# Designing a nanobody against a pyridoxamine 5'-phosphate oxidase family protein

A phenylalanine on a β-strand marked this site on the target, a pyridoxamine 5'-phosphate oxidase family protein from Streptosporangiaceae. Every structure and outcome here was a computed prediction, not a laboratory measurement.

Target sequence: MMELSDLEGLRLVSVTAALFTHRSDAPELLHVWLRLETTTVVVRDTADWALRITPDEPEESYAMEELGSRVDIVPAPAEVPFVRHVGERLVRVTKGFDAEDPARWVEAEFVFETGRVIAEAFGGDLRLSRGPG

Starting nanobody: EVQLVESGGGLVQTGGSLRLSCTASGSISDFINEGWYRQVPGTQYELVAGISAGGRAYYEDSVKGRFTISRDNAKNTLYLQMNSLKPEDTGMYYCAGFDKYTMSASWGQGTQVTVSS

Here is the predicted structure of the unmutated complex.
Amino acid sequence: MMELSDLEGLRLVSVTAALFTHRSDAPELLHVWLRLETTTVVVRDTADWALRITPDEPEESYAMEELGSRVDIVPAPAEVPFVRHVGERLVRVTKGFDAEDPARWVEAEFVFETGRVIAEAFGGDLRLSRGPG
Amino acid sequence: EVQLVESGGGLVQTGGSLRLSCTASGSISDFINEGWYRQVPGTQYELVAGISAGGRAYYEDSVKGRFTISRDNAKNTLYLQMNSLKPEDTGMYYCAGFDKYTMSASWGQGTQVTVSS
């Protein structure tokens, strides 16, 4: 079973995103894969509004024509906060838990050489942002 | 996996109203862009109304002002209130959406709406 600490010290090689599009709406980020030197992990939210980070590999893009929708599996767009840290070593990863349900893992802080990325399971969505300092 | 089940269809006179329900076996919030589609046999599916990823309702032009889509997360149910029904609204109505956790589309079995003149 992978521990988050197993990722520490590994260099971020690339970031892949799953983007959902319905008709002409703006794409919605579903989750991301972080390819590190020796492993790839998915960063996603779950149906119980928790964060999950587990070993996983990106899939292929596909369309759902009757629904008017598609999923694109593509290199992550530059606005995805992890992208600016490609090439950097992951210094530390720490978990954050919900204040009202302390057993529920809802946040991870990824500390890279030049900055931080916060991943959160927030309101049924995955939210990625630049961390302080 | 979450299943979708429609109900509320039936026979109604022109100018009447029906309320369709779509109940999810799990959480309706698992879906993105859940909506109602309709089909007259021999035709393509037509989007009737949906809720976008940002939570905004949208409608096919022919139903705007007459139909209202809504979602009740506590009841895991998507509704379609259909007022001022016309014969051209007749068809099989399906609810559908993208389940973001299984990464696949889900469709209900459909409920028949028949509007008589």

Numbering ran sequentially along each chain, without an antibody scheme, and all substitutions were in the binder.

## Round 1: Tyr58→Arg, Lys100→Arg, Tyr101→Glu

In CDR2, Tyr58 leaned on and hydrogen-bonded to target His22. In CDR3, Lys100 bonded to target Arg44, Gly124 and Asp125, while Tyr101 lay along target Arg44 to Ala47. Note on this trio: predicted binding fell sharply.

The nanobody docked differently. Arg58 met target Phe20 and Glu28, Arg100 paired with target Glu59 but approached the like-charged Arg44, and Glu101 found no stable partner. Lost aromatic packing and charge repulsion may both have contributed.

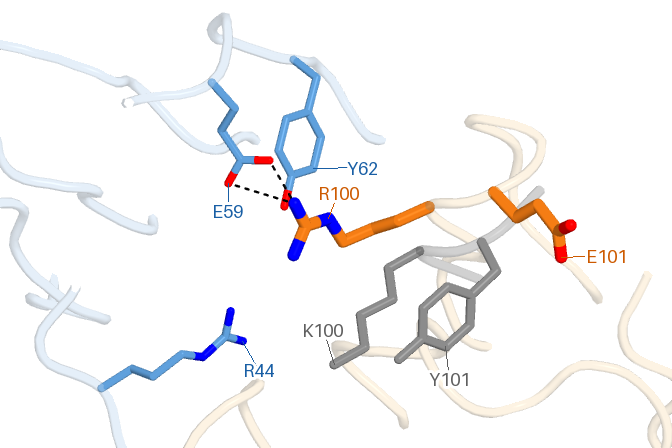
Lys100→Arg and Tyr101→Glu, with the old binder laid onto the new pose, old side chains gray, new ones orange, and target Arg44, Glu59 and Tyr62 blue. Each close-up shows one of several predicted models, with close polar atoms joined by dashes; some don't hold up in repeat predictions, and the text doesn't count them.

## Round 2: Asn33→Thr, Phe98→His

Asn33 in CDR1 touched target Phe20 and His22, and Phe98 in CDR3 nestled among target Phe20, Leu30, Met64 and Val71. I'd call this pair a heavy loser for predicted binding.

No reliable complex emerged. Polar histidine probably suited that hydrophobic patch poorly, though threonine may have shared the blame.

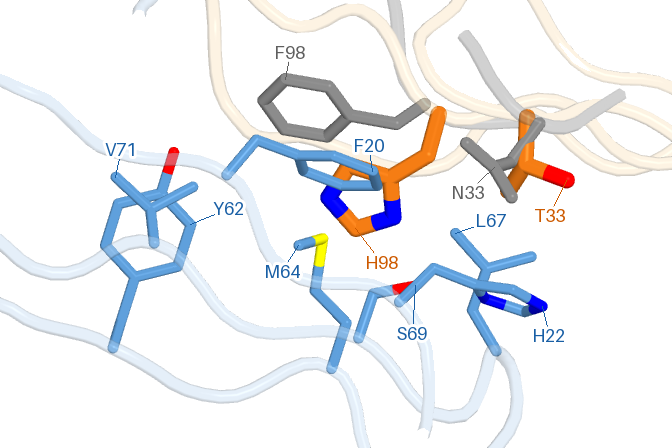
Phe98→His and Asn33→Thr laid onto the earlier pose, with target Phe20, His22, Tyr62, Met64, Leu67, Ser69 and Val71.

## Round 3: Ser104→Arg

Ser104 in CDR3 only grazed target Tyr62. Taken on its own, this substitution appeared to favor predicted binding, and it was carried forward.

Arg104 made no lasting contact with the target, so the contacts left the gain unexplained.

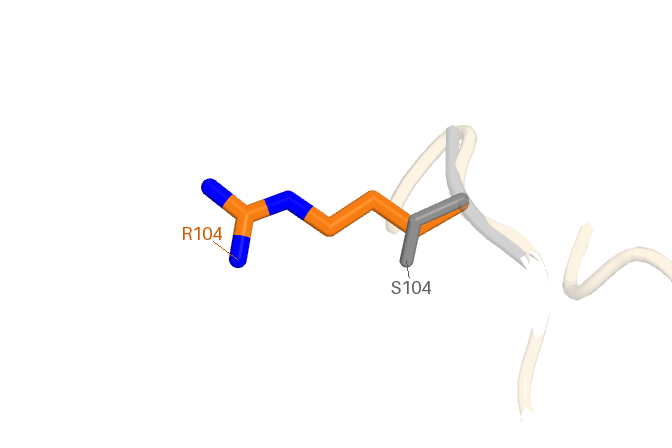
Ser104→Arg, with no target residue near enough to draw.

## Round 4: Gly97→Ala

Gly97 in CDR3 lightly brushed target Leu67. Note on Gly97→Ala: predicted binding dropped far below that of the best design so far.

The nanobody could not be placed with confidence. Perhaps there was no room for a side chain, or the loop needed glycine's backbone freedom.

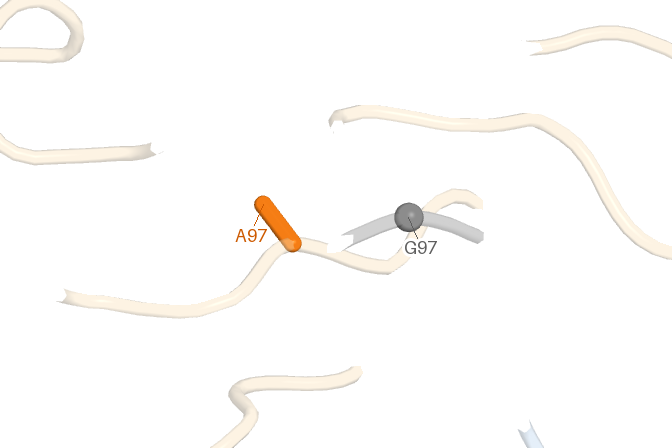
Gly97→Ala, with no target residue within drawing range.

## Round 5: Tyr101→Trp

Tyr101 rested against target Asp45, Thr46 and Ala47, and hydrogen-bonded to Arg44, Asp45 and the Gly124 backbone. I'd call tryptophan a major loser for modelled binding.

No dependable binding mode remained. Since tryptophan is also aromatic, its greater bulk was the likely problem.

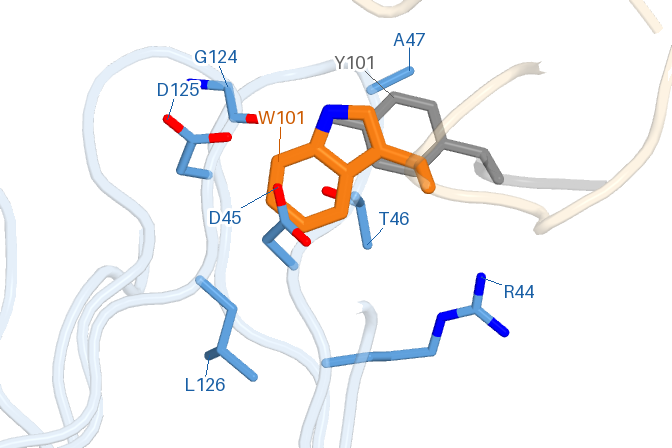
Tyr101→Trp laid onto the earlier pose, with target Arg44, Asp45, Thr46, Ala47, Gly124, Asp125 and Leu126.

## Round 6: Ala53→Ser, Tyr101→Asp

Ala53 in CDR2 just reached target Glu28, while Tyr101 covered target Asp45 to Ala47. Taken together, these substitutions appeared to disfavor predicted binding strongly.

The docking became uncertain. Aspartate removed the ring and would have brought negative charge near target Asp45, a plausible double cost.

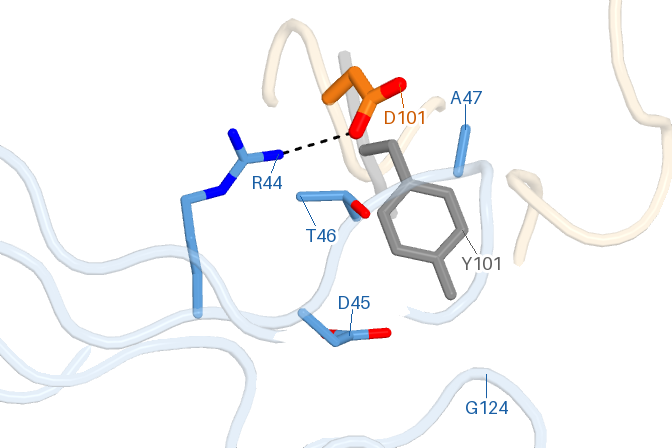
Tyr101→Asp, with target Arg44, Asp45, Thr46, Ala47 and Gly124.

## Round 7: Lys100→Tyr, Tyr101→Val

Lys100 formed a salt bridge with target Asp125 and a hydrogen bond to the Gly124 backbone. Tyr101 lined target Arg44 to Ala47. Note on this pair: computed binding went down steeply.

No trustworthy interface was found. Tyrosine lacks lysine's charge, and valine was probably too short to replace a ring, but the effects were not separated.

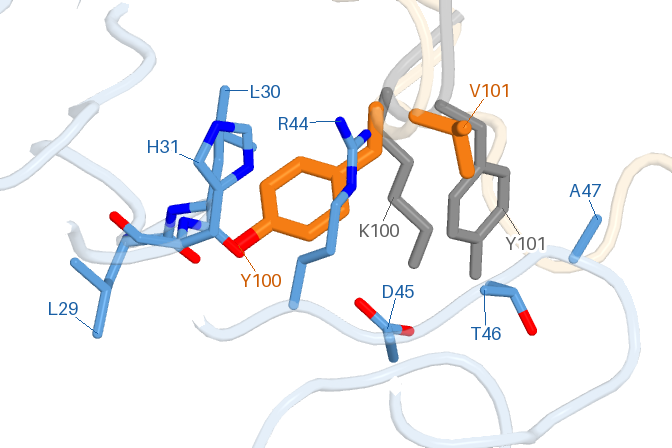
Lys100→Tyr and Tyr101→Val laid onto the earlier pose, with target Leu29 to His31 and Arg44 to Ala47.

## Round 8: Ser52→Thr, Ala53→Val, Gly97→Lys

Ser52 in CDR2 had no regular target partner, while Ala53 and Gly97 skimmed target Glu28 and Leu67, respectively. I'd call this set a big loser for expected binding.

The complex was left unresolved. Lysine may have disturbed position 97 as alanine seemed to, although the two β-branched residues could also have crowded CDR2.

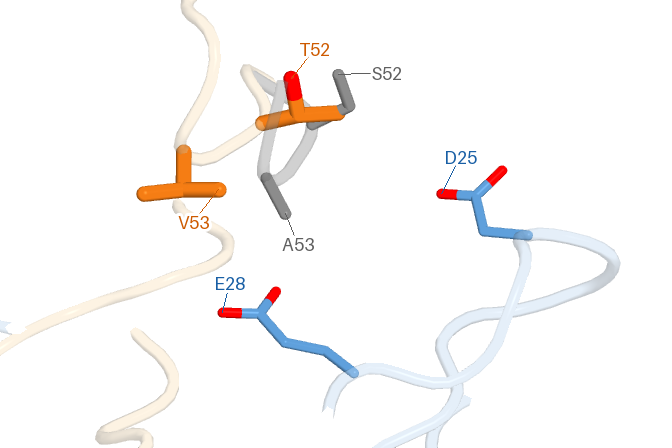
Ala53→Val and Ser52→Thr laid onto the earlier pose, with target Asp25 and Glu28.

## Round 9: Phe98→Leu, Ala105→Met

Phe98 occupied the hydrophobic patch, and Ala105, also in CDR3, sat against target Met64 and Leu67. Taken as a pair, the substitutions appeared to weaken predicted binding greatly.

No convincing arrangement emerged, so hydrophobicity alone seemed insufficient. Leucine may have underfilled the patch, or methionine may have overfilled its own space.

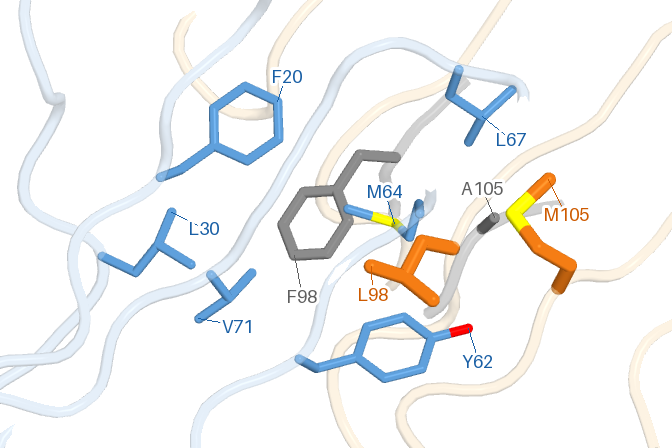
Phe98→Leu and Ala105→Met, with target Phe20, Leu30, Tyr62, Met64, Leu67 and Val71.

## Round 10: Asn33→Arg, Lys100→Gln

Asn33 adjoined target Phe20 and His22, and Lys100 held target Gly124 and Asp125. Note on these two: predicted binding plunged.

The nanobody's placement was unreliable. Neutral glutamine could not preserve the salt bridge, and arginine may have fitted poorly beside the target's rings.

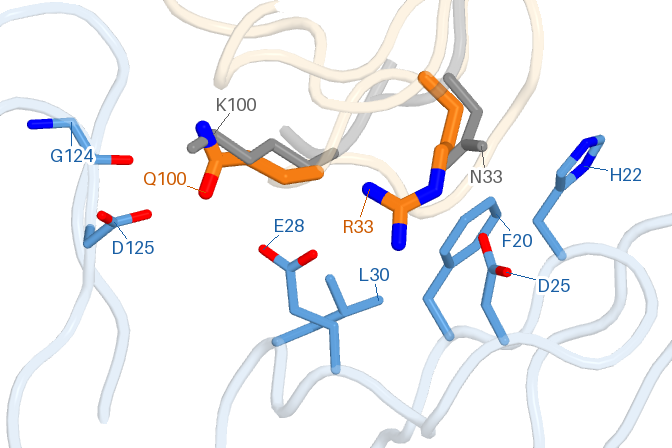
Asn33→Arg and Lys100→Gln laid onto the earlier pose, with target Phe20, His22, Asp25, Glu28, Leu30, Gly124 and Asp125.

## Round 11: Ala53→Ser, Tyr101→Phe

Ala53 grazed target Glu28, while Tyr101 combined ring packing with hydrogen bonds to target Arg44, Asp45 and Gly124. I'd call this pair a winner for predicted binding, and both joined Arg104 in the best design so far.

Ser53 still only brushed target Glu28. Phe101 kept its backbone bond to target Arg44 and the packing on Asp45 to Ala47, but lost the other hydrogen bonds. Alongside the glutamate, tryptophan, aspartate and valine results, this suggested that a single ring mattered more than its hydroxyl, although neither substitution was tested alone.

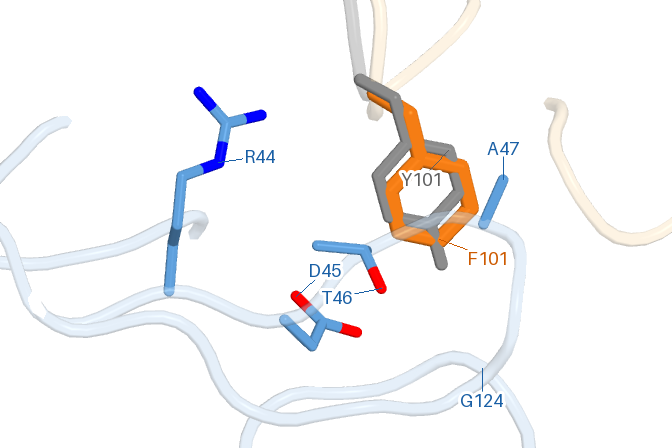
Tyr101→Phe, with target Arg44, Asp45, Thr46, Ala47 and Gly124.

## Round 12: Ala105→Pro

Ala105 now rested on target Met64. Taken on its own, proline appeared to disfavor predicted binding, so alanine stayed.

Pro105 touched both target Met64 and Leu67, so lost contact did not explain the decline. Its rigid backbone may have strained CDR3.

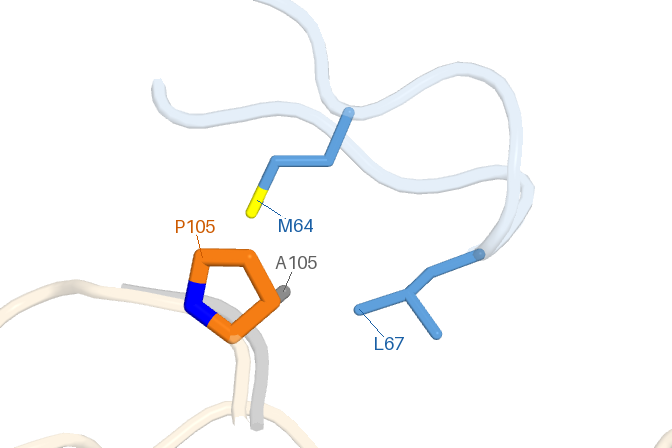
Ala105→Pro, with target Met64 and Leu67.

## Round 13: Ile32→Ser, Asn33→Phe, Tyr58→Asn

Ile32 in CDR1 contacted target Phe20, Tyr58 engaged target His22, and Asn33 touched both. Note on this trio: predicted binding went up, and all three were kept.

Ser32 stayed against target Phe20 and added a hydrogen bond to Glu28, while Phe33 lay against target Phe20 and His22. Asn58 scarcely reached target Asp25, which gained a salt bridge from binder Arg56. Aromatic packing and the new polar contacts could each have helped.

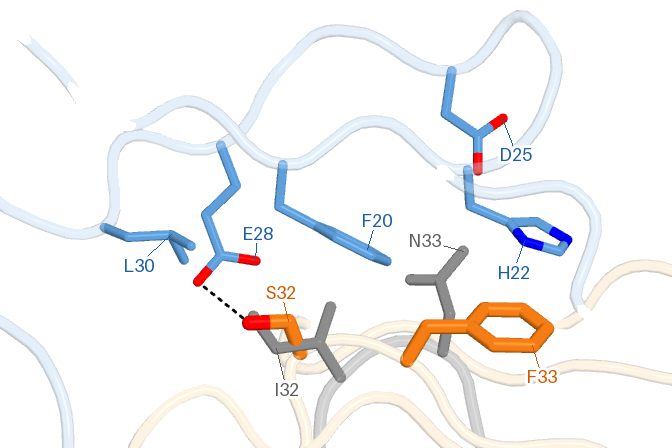
Ile32→Ser and Asn33→Phe, with target Phe20, His22, Asp25, Glu28 and Leu30.

## Round 14: Asp30→Asn, Ala57→Ile

Asp30 in CDR1 made glancing contact with target Ala47, and Ala57 in CDR2 had no consistent target partner. I'd call these a winner for computed binding, and both were retained.

Contacts at both positions were unchanged and offered no explanation. Removing a negative charge facing an acidic target may have helped, but that was conjecture.

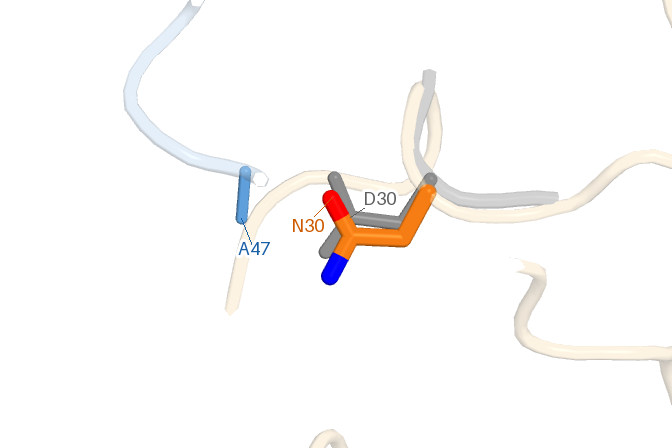
Asp30→Asn, with target Ala47.

## Round 15: Phe33→Leu, Phe98→Tyr

Phe33 covered target Phe20 and His22, and Phe98 met target Phe20, Leu30, Met64 and Val71. Taken together, the substitutions appeared to disfavor predicted binding severely.

No credible docking resulted. Losing the ring at 33, burying a hydroxyl at 98, or both could have been responsible.

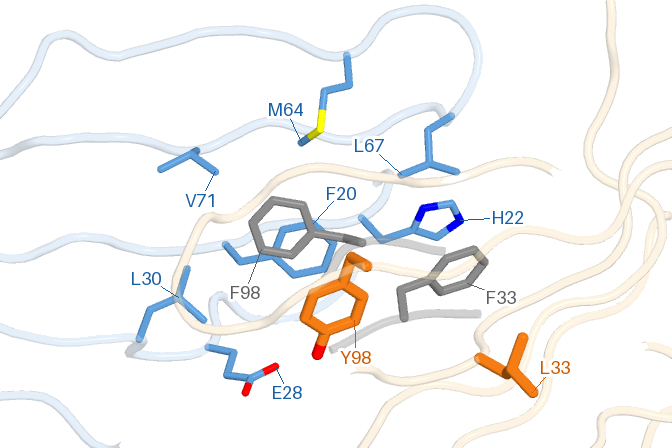
Phe98→Tyr and Phe33→Leu laid onto the earlier pose, with target Phe20, His22, Glu28, Leu30, Met64, Leu67 and Val71.

## What the target wanted

The best design overall came from round 14, with predicted binding far better than at the start. It carried Asp30→Asn, Ile32→Ser, Asn33→Phe, Ala53→Ser, Ala57→Ile, Tyr58→Asn, Tyr101→Phe and Ser104→Arg.

Final nanobody: EVQLVESGGGLVQTGGSLRLSCTASGSISNFSFEGWYRQVPGTQYELVAGISSGGRINYEDSVKGRFTISRDNAKNTLYLQMNSLKPEDTGMYYCAGFDKFTMRASWGQGTQVTVSS

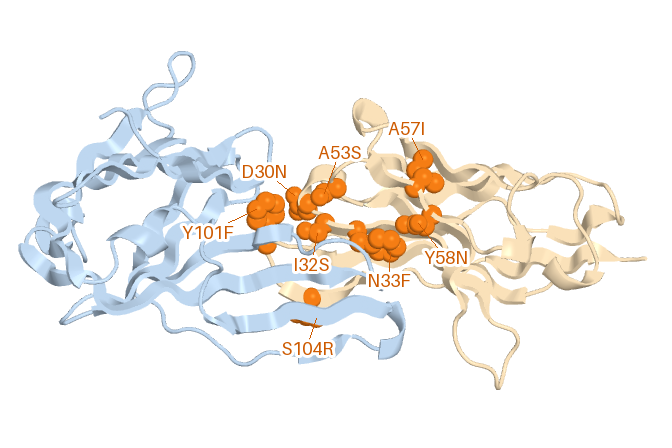
The final complex, with the target pale blue, the binder pale orange and side chains that differ from the start as orange spheres.

The predictions favored a hydrophobic center, with binder Phe33 and Phe98 sharing target Phe20, and binder Met103 against target Leu30, His31 and Val71. Framework Tyr37, Tyr45 and Trp107 covered the target helix at Glu66 and Leu67, though these, like Met103, were never varied.

Around that center, they favored a single aromatic ring at 101, lysine at 100 for target Asp125, and serines at 32 and 53, both hydrogen-bonded to target Glu28 in the final model.

They argued against replacing Gly97, enlarging 101 to tryptophan, or putting proline at 105. Less certainly, because those substitutions came in groups, they also disfavored acidic or short side chains at 101 and the tested replacements for Phe98 and Lys100.